# Mutations at the interface of a minibinder with Bowdeniella arsenate reductase

An exposed strand edge beside a helix poses two chemical problems for a binder: pairing with polar backbone groups, and fitting side chains against the neighboring surface. Such a site on arsenate reductase from Bowdeniella was the target of a 67-residue minibinder. All complexes were modeled, and every outcome below is a prediction from those models, not a measurement.

Target sequence: MSETTIYHNAACSKSRAAMAELAGREVRVINYLATPPSRDELLELLSMLVDEPSALVRRGDSFIAAGLTRADVESAEQVATVLAEHPELMERPVIVARGRAIIGRPTSRVREFLTEG

Starting binder: SRYLILELKLDGKTYFVYINPETGEVEAIEAETGRILSPKSKNLTKEERRIYEELAKRALEELRRRQ

Structure prediction before any mutation:
């Protein structure tokens, strides 16, 4: 079986919903707030991401408070830099399997992703 | 770390239970609320500790069944 990884935040309901889809599996679980990914790890993740790089950055109140604008998060390199410095801005959950990565929103996307192989 | 993820029901509530197959360490998260039940948690009520212990017991049994 190929390895499945989730970038997870227990406080996030969509992240918990993704856990339901992963039940019964052995999964590498990354609490990205407790153990923030490095810039290099983020670049690797972004290379596998189906979504555009900018989708990995949450652009709510914390994004604005960090002084960021949309222009700061267009490329994979920019996103990796921003998220290495501001792990709280990372969109979650992120599910990685078979050399691909998705943002698990909506939760049905997770189920579809896990059943494609 | 690598975990076996289980969905367990106890007392009418759903928990996501993570067990490290190498160490046997268990953490649980209440599905509806995100409340974390962990051996590292310092503020568990007596009832939450009872719940954690039962969930951990079931998770260990399931891990053993798979080995």
């Amino acid at each position: 079986m190929s390895e499945t990884t989730i970038y997870h935040n227990a406080a996030c309901s969509k992240s918990r919903a993704a856990m339901a889809e992963l039940a019964g599996r052995e999964v590498r679980v990354i609490n990205y707030l407790a153990t923030p990914p490095s810039r290099d790890e983020l670049l690797e993740l972004l290379s596998m991401l189906v979504d555009e790089p900018s989708a990995l950055v949450r652009r709510g109140d914390s994004f604005i408070a960090a002084g960021l604008t949309r222009a700061d998060v267009e490329s994979a390199e920019q996103v990796a830099t921003v998220l290495a410095e501001h792990p709280e801005l990372m969109e979650r959950p992120v599910i990685v399997a078979r050399g691909r990565a998705i943002i698990g929103r909506p939760t049905s996307r997770v189920r579809e992703f896990l059943t494609e192989g | 770390s690598r975990y076996l993820i289980l969905e367990l029901k106890l007392d009418g509530k759903t928990y996501f239970v993570y067990i490290n197959p190498e160490t046997g360490e268990v953490e649980a998260i209440e599905a509806e609320t995100g409340r974390i039940l962990s051996p590292k948690s310092k503020n568990l009520t007596k009832e939450e500790r009872r719940i954690y212990e039962e969930l951990a017991k079931r998770a260990l049994e399931e891990l053993r069944r798979r080995q």

In the starting model, the binder's first strand paired with the target backbone from Gly24 to Val29, while its second strand lay against the helix bearing Arg16, Met19 and Ala20. Each variant was made from, and compared with, the best design at that point, called the parent.

## The paired strand and the helix face

I5V shortened binder Ile5, which packed against target Leu22, Ala23 and Val27 and made backbone hydrogen bonds with Gly24 and Arg25. The predicted verdict was greatly reduced binding. Valine kept these contacts and also touched Met19, so the contacts alone did not explain the loss. Isoleucine's extra carbon may have filled the space more completely.

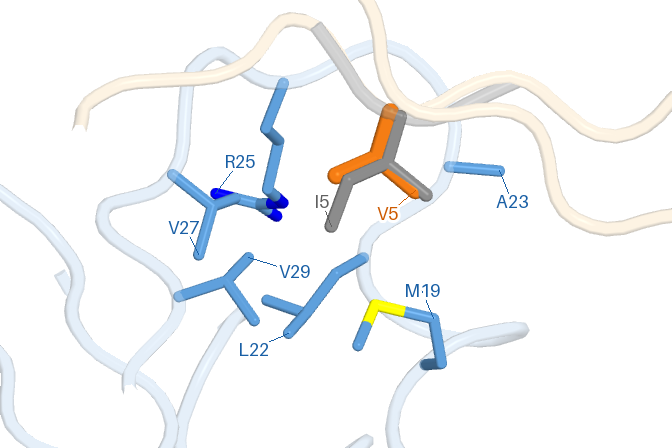
I5V near target Met19, Leu22, Ala23 and Val27, with the old side chain in gray, the new one in orange and target residues in blue. Only one of the repeated predictions is pictured each time, with dashes for its possible hydrogen bonds; some don't hold up in repeat predictions, and the text doesn't count them.

I5Y placed an aromatic ring at the same position, where isoleucine met target Leu22, Ala23 and Val27. It was computed to be strongly unfavorable. The variant could not be placed reliably on the target, perhaps because tyrosine was too bulky to fit beside the paired backbones.

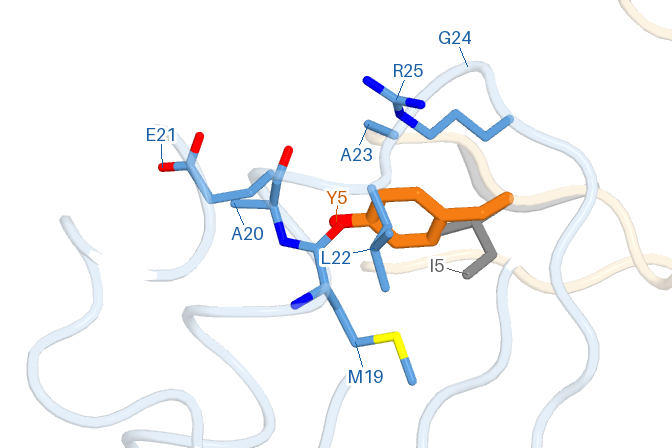
I5Y laid onto the parent's pose, near target Met19, Leu22, Ala23 and Arg25.

F16W enlarged binder Phe16, which rested on target Arg16, Met19 and Ala20. The modeled effect on binding was strongly negative. No dependable binding mode emerged, suggesting that the helix face left too little room for an indole.

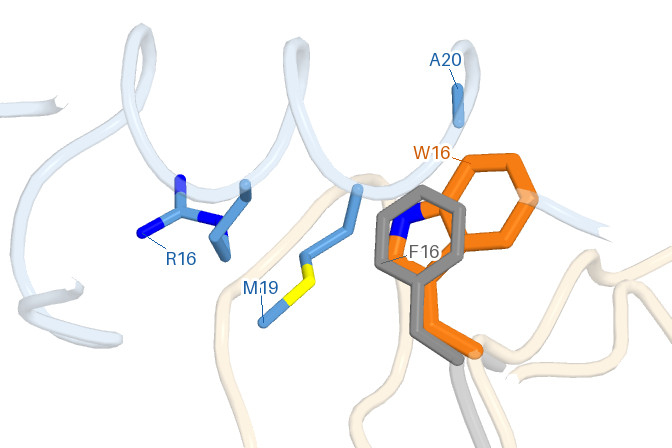
F16W beside target Arg16, Met19 and Ala20.

## The margins of the site

P21K replaced binder Pro21, a loop residue that only grazed target Glu26. The prediction was reduced binding. Lysine packed against Glu26 and formed a salt bridge with it, but binder Leu4 lost contact with Glu26, and binder Phe16 with Arg16 and Met19. An exposed ion pair probably did not repay the disturbed packing on the helix.

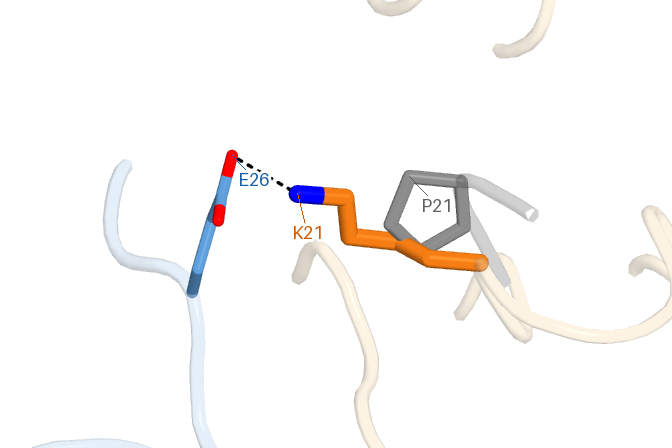
P21K beside target Glu26.

E7L removed the charge of binder Glu7, a first-strand residue in marginal contact with target Ala20 and Ala23. It was predicted to be unfavorable. Leucine only brushed Ala23, so its nonpolar surface apparently went unused.

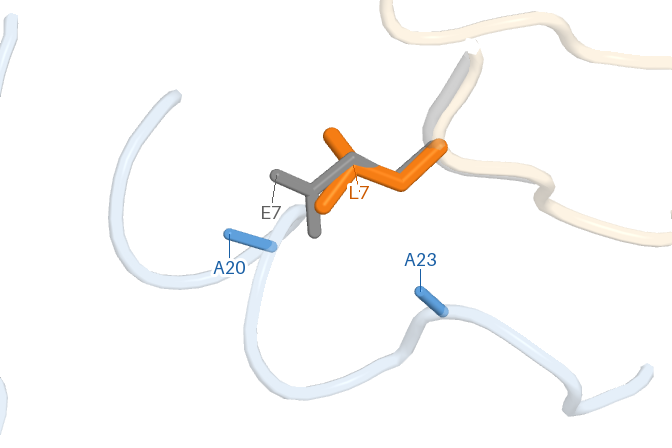
E7L near target Ala20 and Ala23.

E7D kept the charge but shortened the glutamate that skimmed target Ala20 and Ala23. Its computed effect was negative. Aspartate, like leucine, retained just a faint contact with Ala23, a change too small to explain either result convincingly.

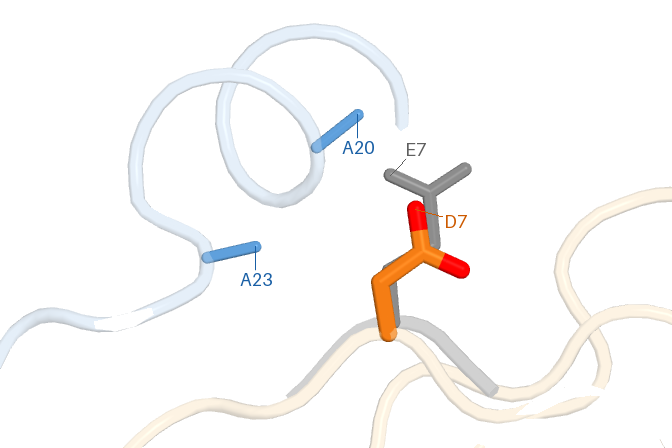
E7D near target Ala20 and Ala23.

## The second strand and its surroundings

F16L exchanged the binder ring lying on target Arg16, Met19 and Ala20 for an aliphatic side chain. The modeled verdict was greatly improved binding, and this variant became the parent. Leucine touched the same residues. Together with the tryptophan result, this suggested that a smaller nonpolar group let the binder's sheet settle more comfortably against the helix.

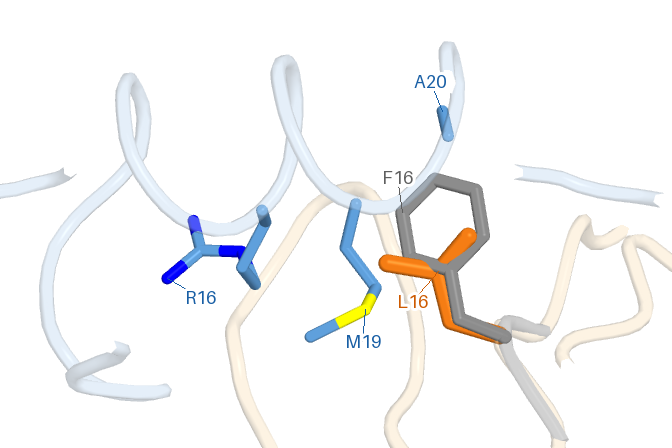
F16L beside target Arg16, Met19 and Ala20.

E7I, made with Leu16 in place, again replaced the binder glutamate at the fringe of target Ala20 and Ala23. It was predicted to have essentially no effect, and the parent was retained. Isoleucine packed against both alanines, and binder Leu4 gained contact with Gly24. Its β-branching may have suited the strand better than leucine or aspartate, although those were tested in a different parent.

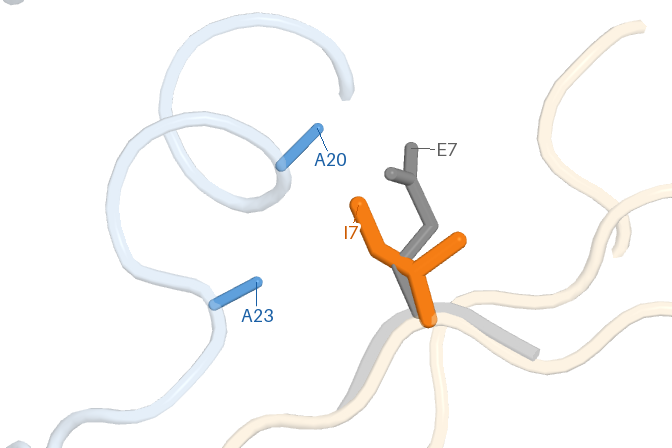
E7I beside target Ala20 and Ala23.

P21I substituted a branched hydrocarbon for the binder proline that lightly touched target Glu26. The computed effect was about neutral. Isoleucine packed on Glu26 while binder Leu4 lost that contact, apparently an even trade. Since P21K had displaced the same Leu4 contact, that loss alone was unlikely to account for the lysine result.

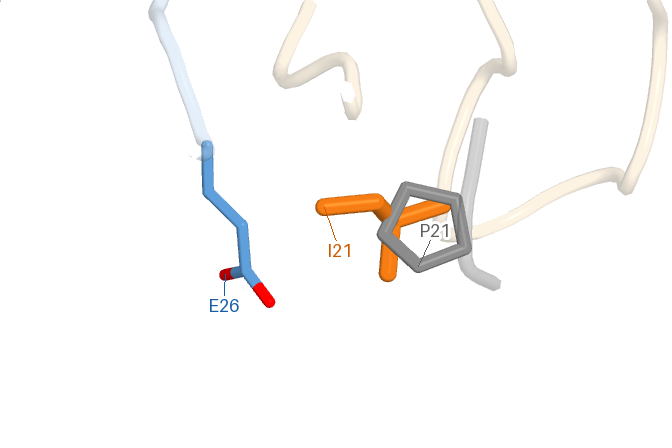
P21I beside target Glu26.

Y18L replaced binder Tyr18, which in the parent hydrogen-bonded to target His8 and packed against His8, Met19 and Val29. The predicted verdict was improved binding, and the mutation was carried forward alongside F16L. Leucine gave up His8 entirely but kept Met19 and Val29. A compact fit on these nonpolar side chains was probably worth more than the hydrogen bond.

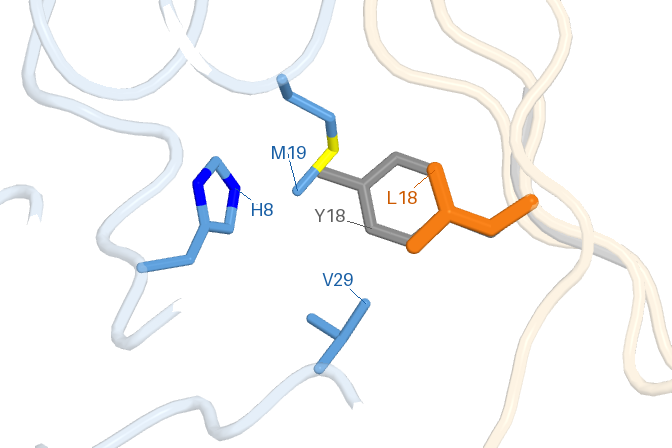
Y18L near target His8, Met19 and Val29.

## The loop facing target Arg16

E32R reversed the charge of binder Glu32, whose backbone hydrogen-bonded to target Arg16. It was modeled as neither favorable nor unfavorable. The bond persisted with arginine, as was plausible for an interaction that did not use the side chain.

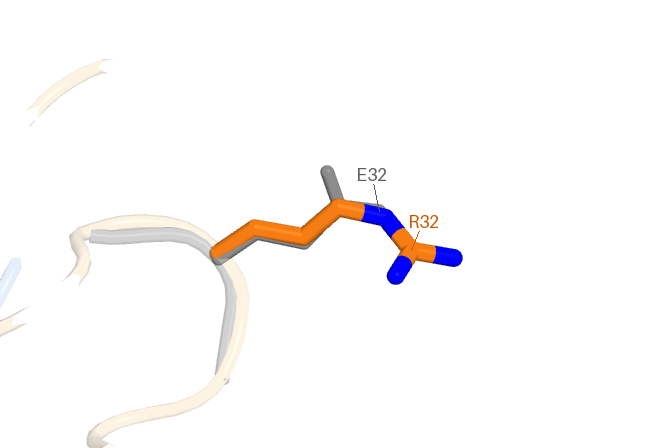
E32R, with no target residue close enough to be drawn.

E30K reversed the charge of binder Glu30, a third-strand residue scarcely in contact with target Arg16. The expected effect on binding was roughly neutral. Lysine remained just as peripheral, and the backbone bond from binder Glu32 to Arg16 disappeared, suggesting that this bond contributed little.

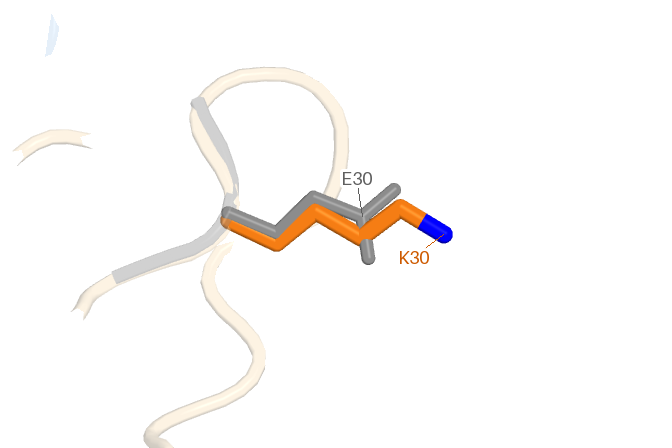
E30K, with no target residue close enough to be drawn.

## The first strand and the loop revisited

Y3V truncated binder Tyr3, which packed on target Val29 and paired with the backbone of Val27. The computed verdict was essentially unchanged binding. Valine preserved the pairing but lost Val29, while binder Leu4 gained contact with Gly24. The ring thus appeared dispensable, perhaps because binder Leu18 also covered Val29.

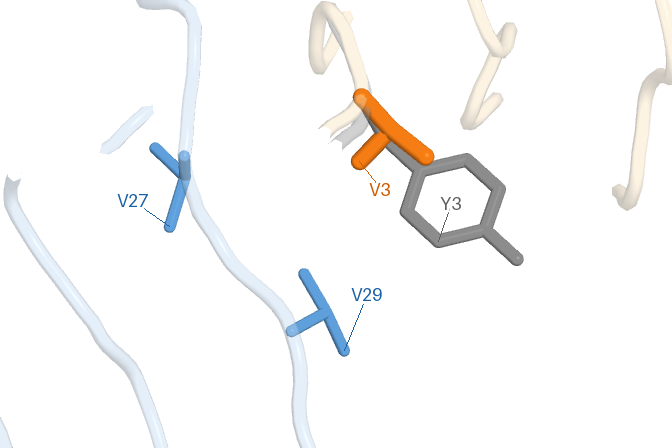
Y3V beside target Val27 and Val29.

I5D introduced a charge at binder Ile5, which in this parent lay among target Met19, Leu22, Ala23 and Val27 and paired with Gly24 and Arg25. It was predicted to be strongly unfavorable. The model yielded no trustworthy placement, consistent with the cost of burying a carboxylate among nonpolar groups. With the valine and tyrosine results, this implied requirements for both shape and hydrophobicity.

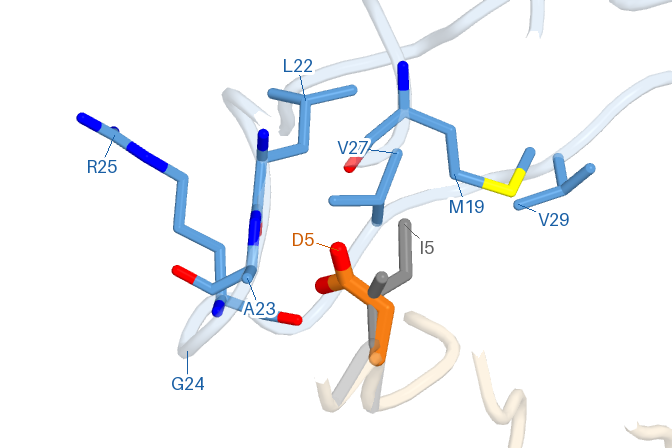
I5D laid onto the parent's pose, near target Met19, Leu22, Ala23 and Val27.

E32F put an aromatic ring on the binder loop residue whose backbone engaged target Arg16. Its modeled effect was about neutral. The hydrogen bond remained, and the ring found nothing on the target to pack against.

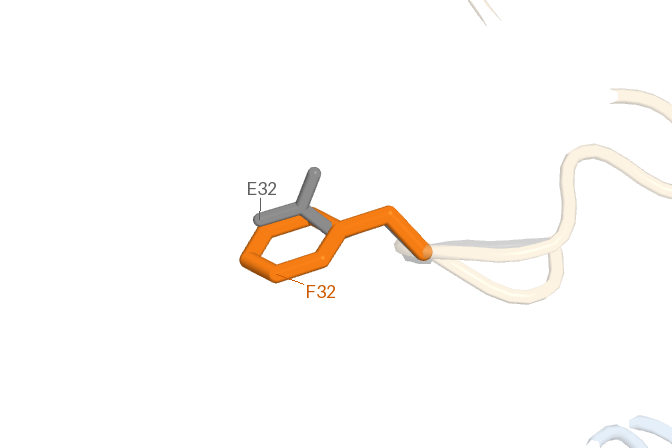
E32F, with no target residue close enough to be drawn.

L4A cut back binder Leu4, which lay across target Arg25 and Glu26. The prediction was reduced binding. Alanine hardly reached either residue, and binder Arg66 lost both its packing and its hydrogen bond to the backbone of target Gly24. Leucine may therefore have both covered the target strand and helped to position Arg66 from the binder's helix.

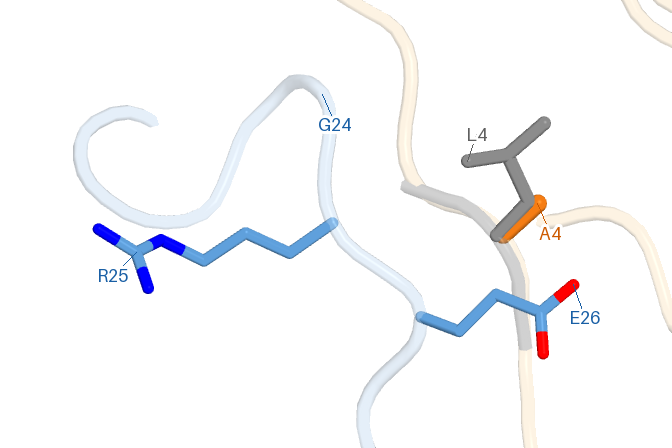
L4A near target Gly24, Arg25 and Glu26.

E32A reduced binder Glu32, bonded through its backbone to target Arg16, to a methyl side chain. It was computed to have no appreciable effect. The bond survived, as it had with arginine and phenylalanine, indicating that side-chain identity mattered little here.

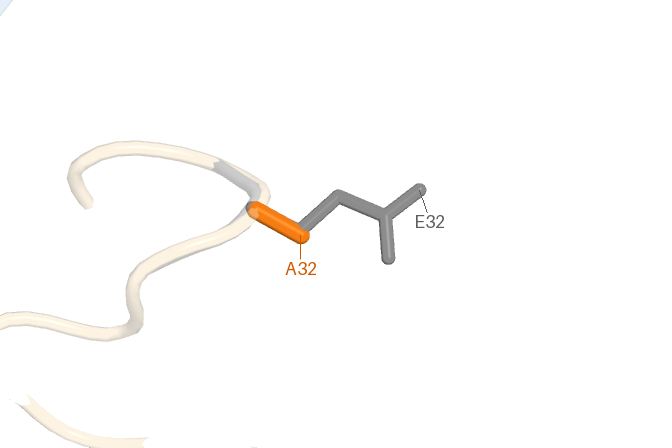
E32A, with no target residue close enough to be drawn.

## The complex and the requirements of the site

The best design carried F16L+Y18L. It was predicted to bind far better than the starting design, and its interface was modeled with confidence.

Final binder: SRYLILELKLDGKTYLVLINPETGEVEAIEAETGRILSPKSKNLTKEERRIYEELAKRALEELRRRQ

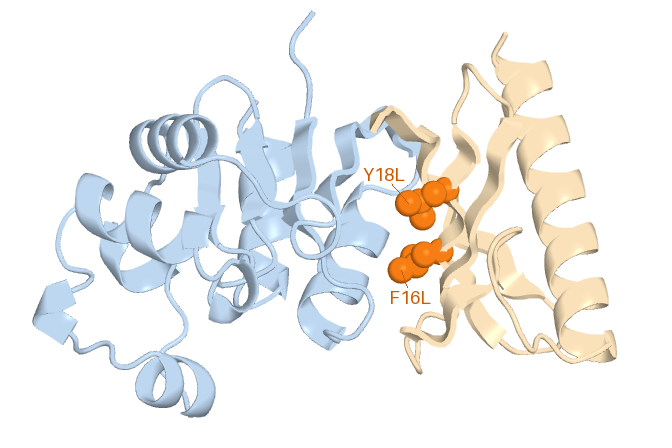
The final complex, with the target in pale blue, the binder in pale orange and the side chains that differ from the start as orange spheres.

The predictions favored a paired strand flanked by closely fitted aliphatic side chains. Binder Ser1, Tyr3 and Ile5 supplied the backbone pairing along target Gly24 to Val29. Position 5 called for isoleucine against target Met19, Leu22, Ala23 and Val27, with smaller, aromatic and charged replacements all strongly disfavored. Leucine was preferred over aromatic residues at binder position 16, on target Arg16, Met19 and Ala20, and at position 18, on Met19 and Val29. Binder position 4 needed more reach than alanine to cover target Arg25 and Glu26.

Binder positions 3, 30 and 32 tolerated the mutations tried, and positions 7 and 21 accepted isoleucine without predicted gain. The models argued against leucine or aspartate at position 7, lysine at position 21, added bulk against the target helix, and pursuing peripheral polar contacts at the expense of nonpolar fit.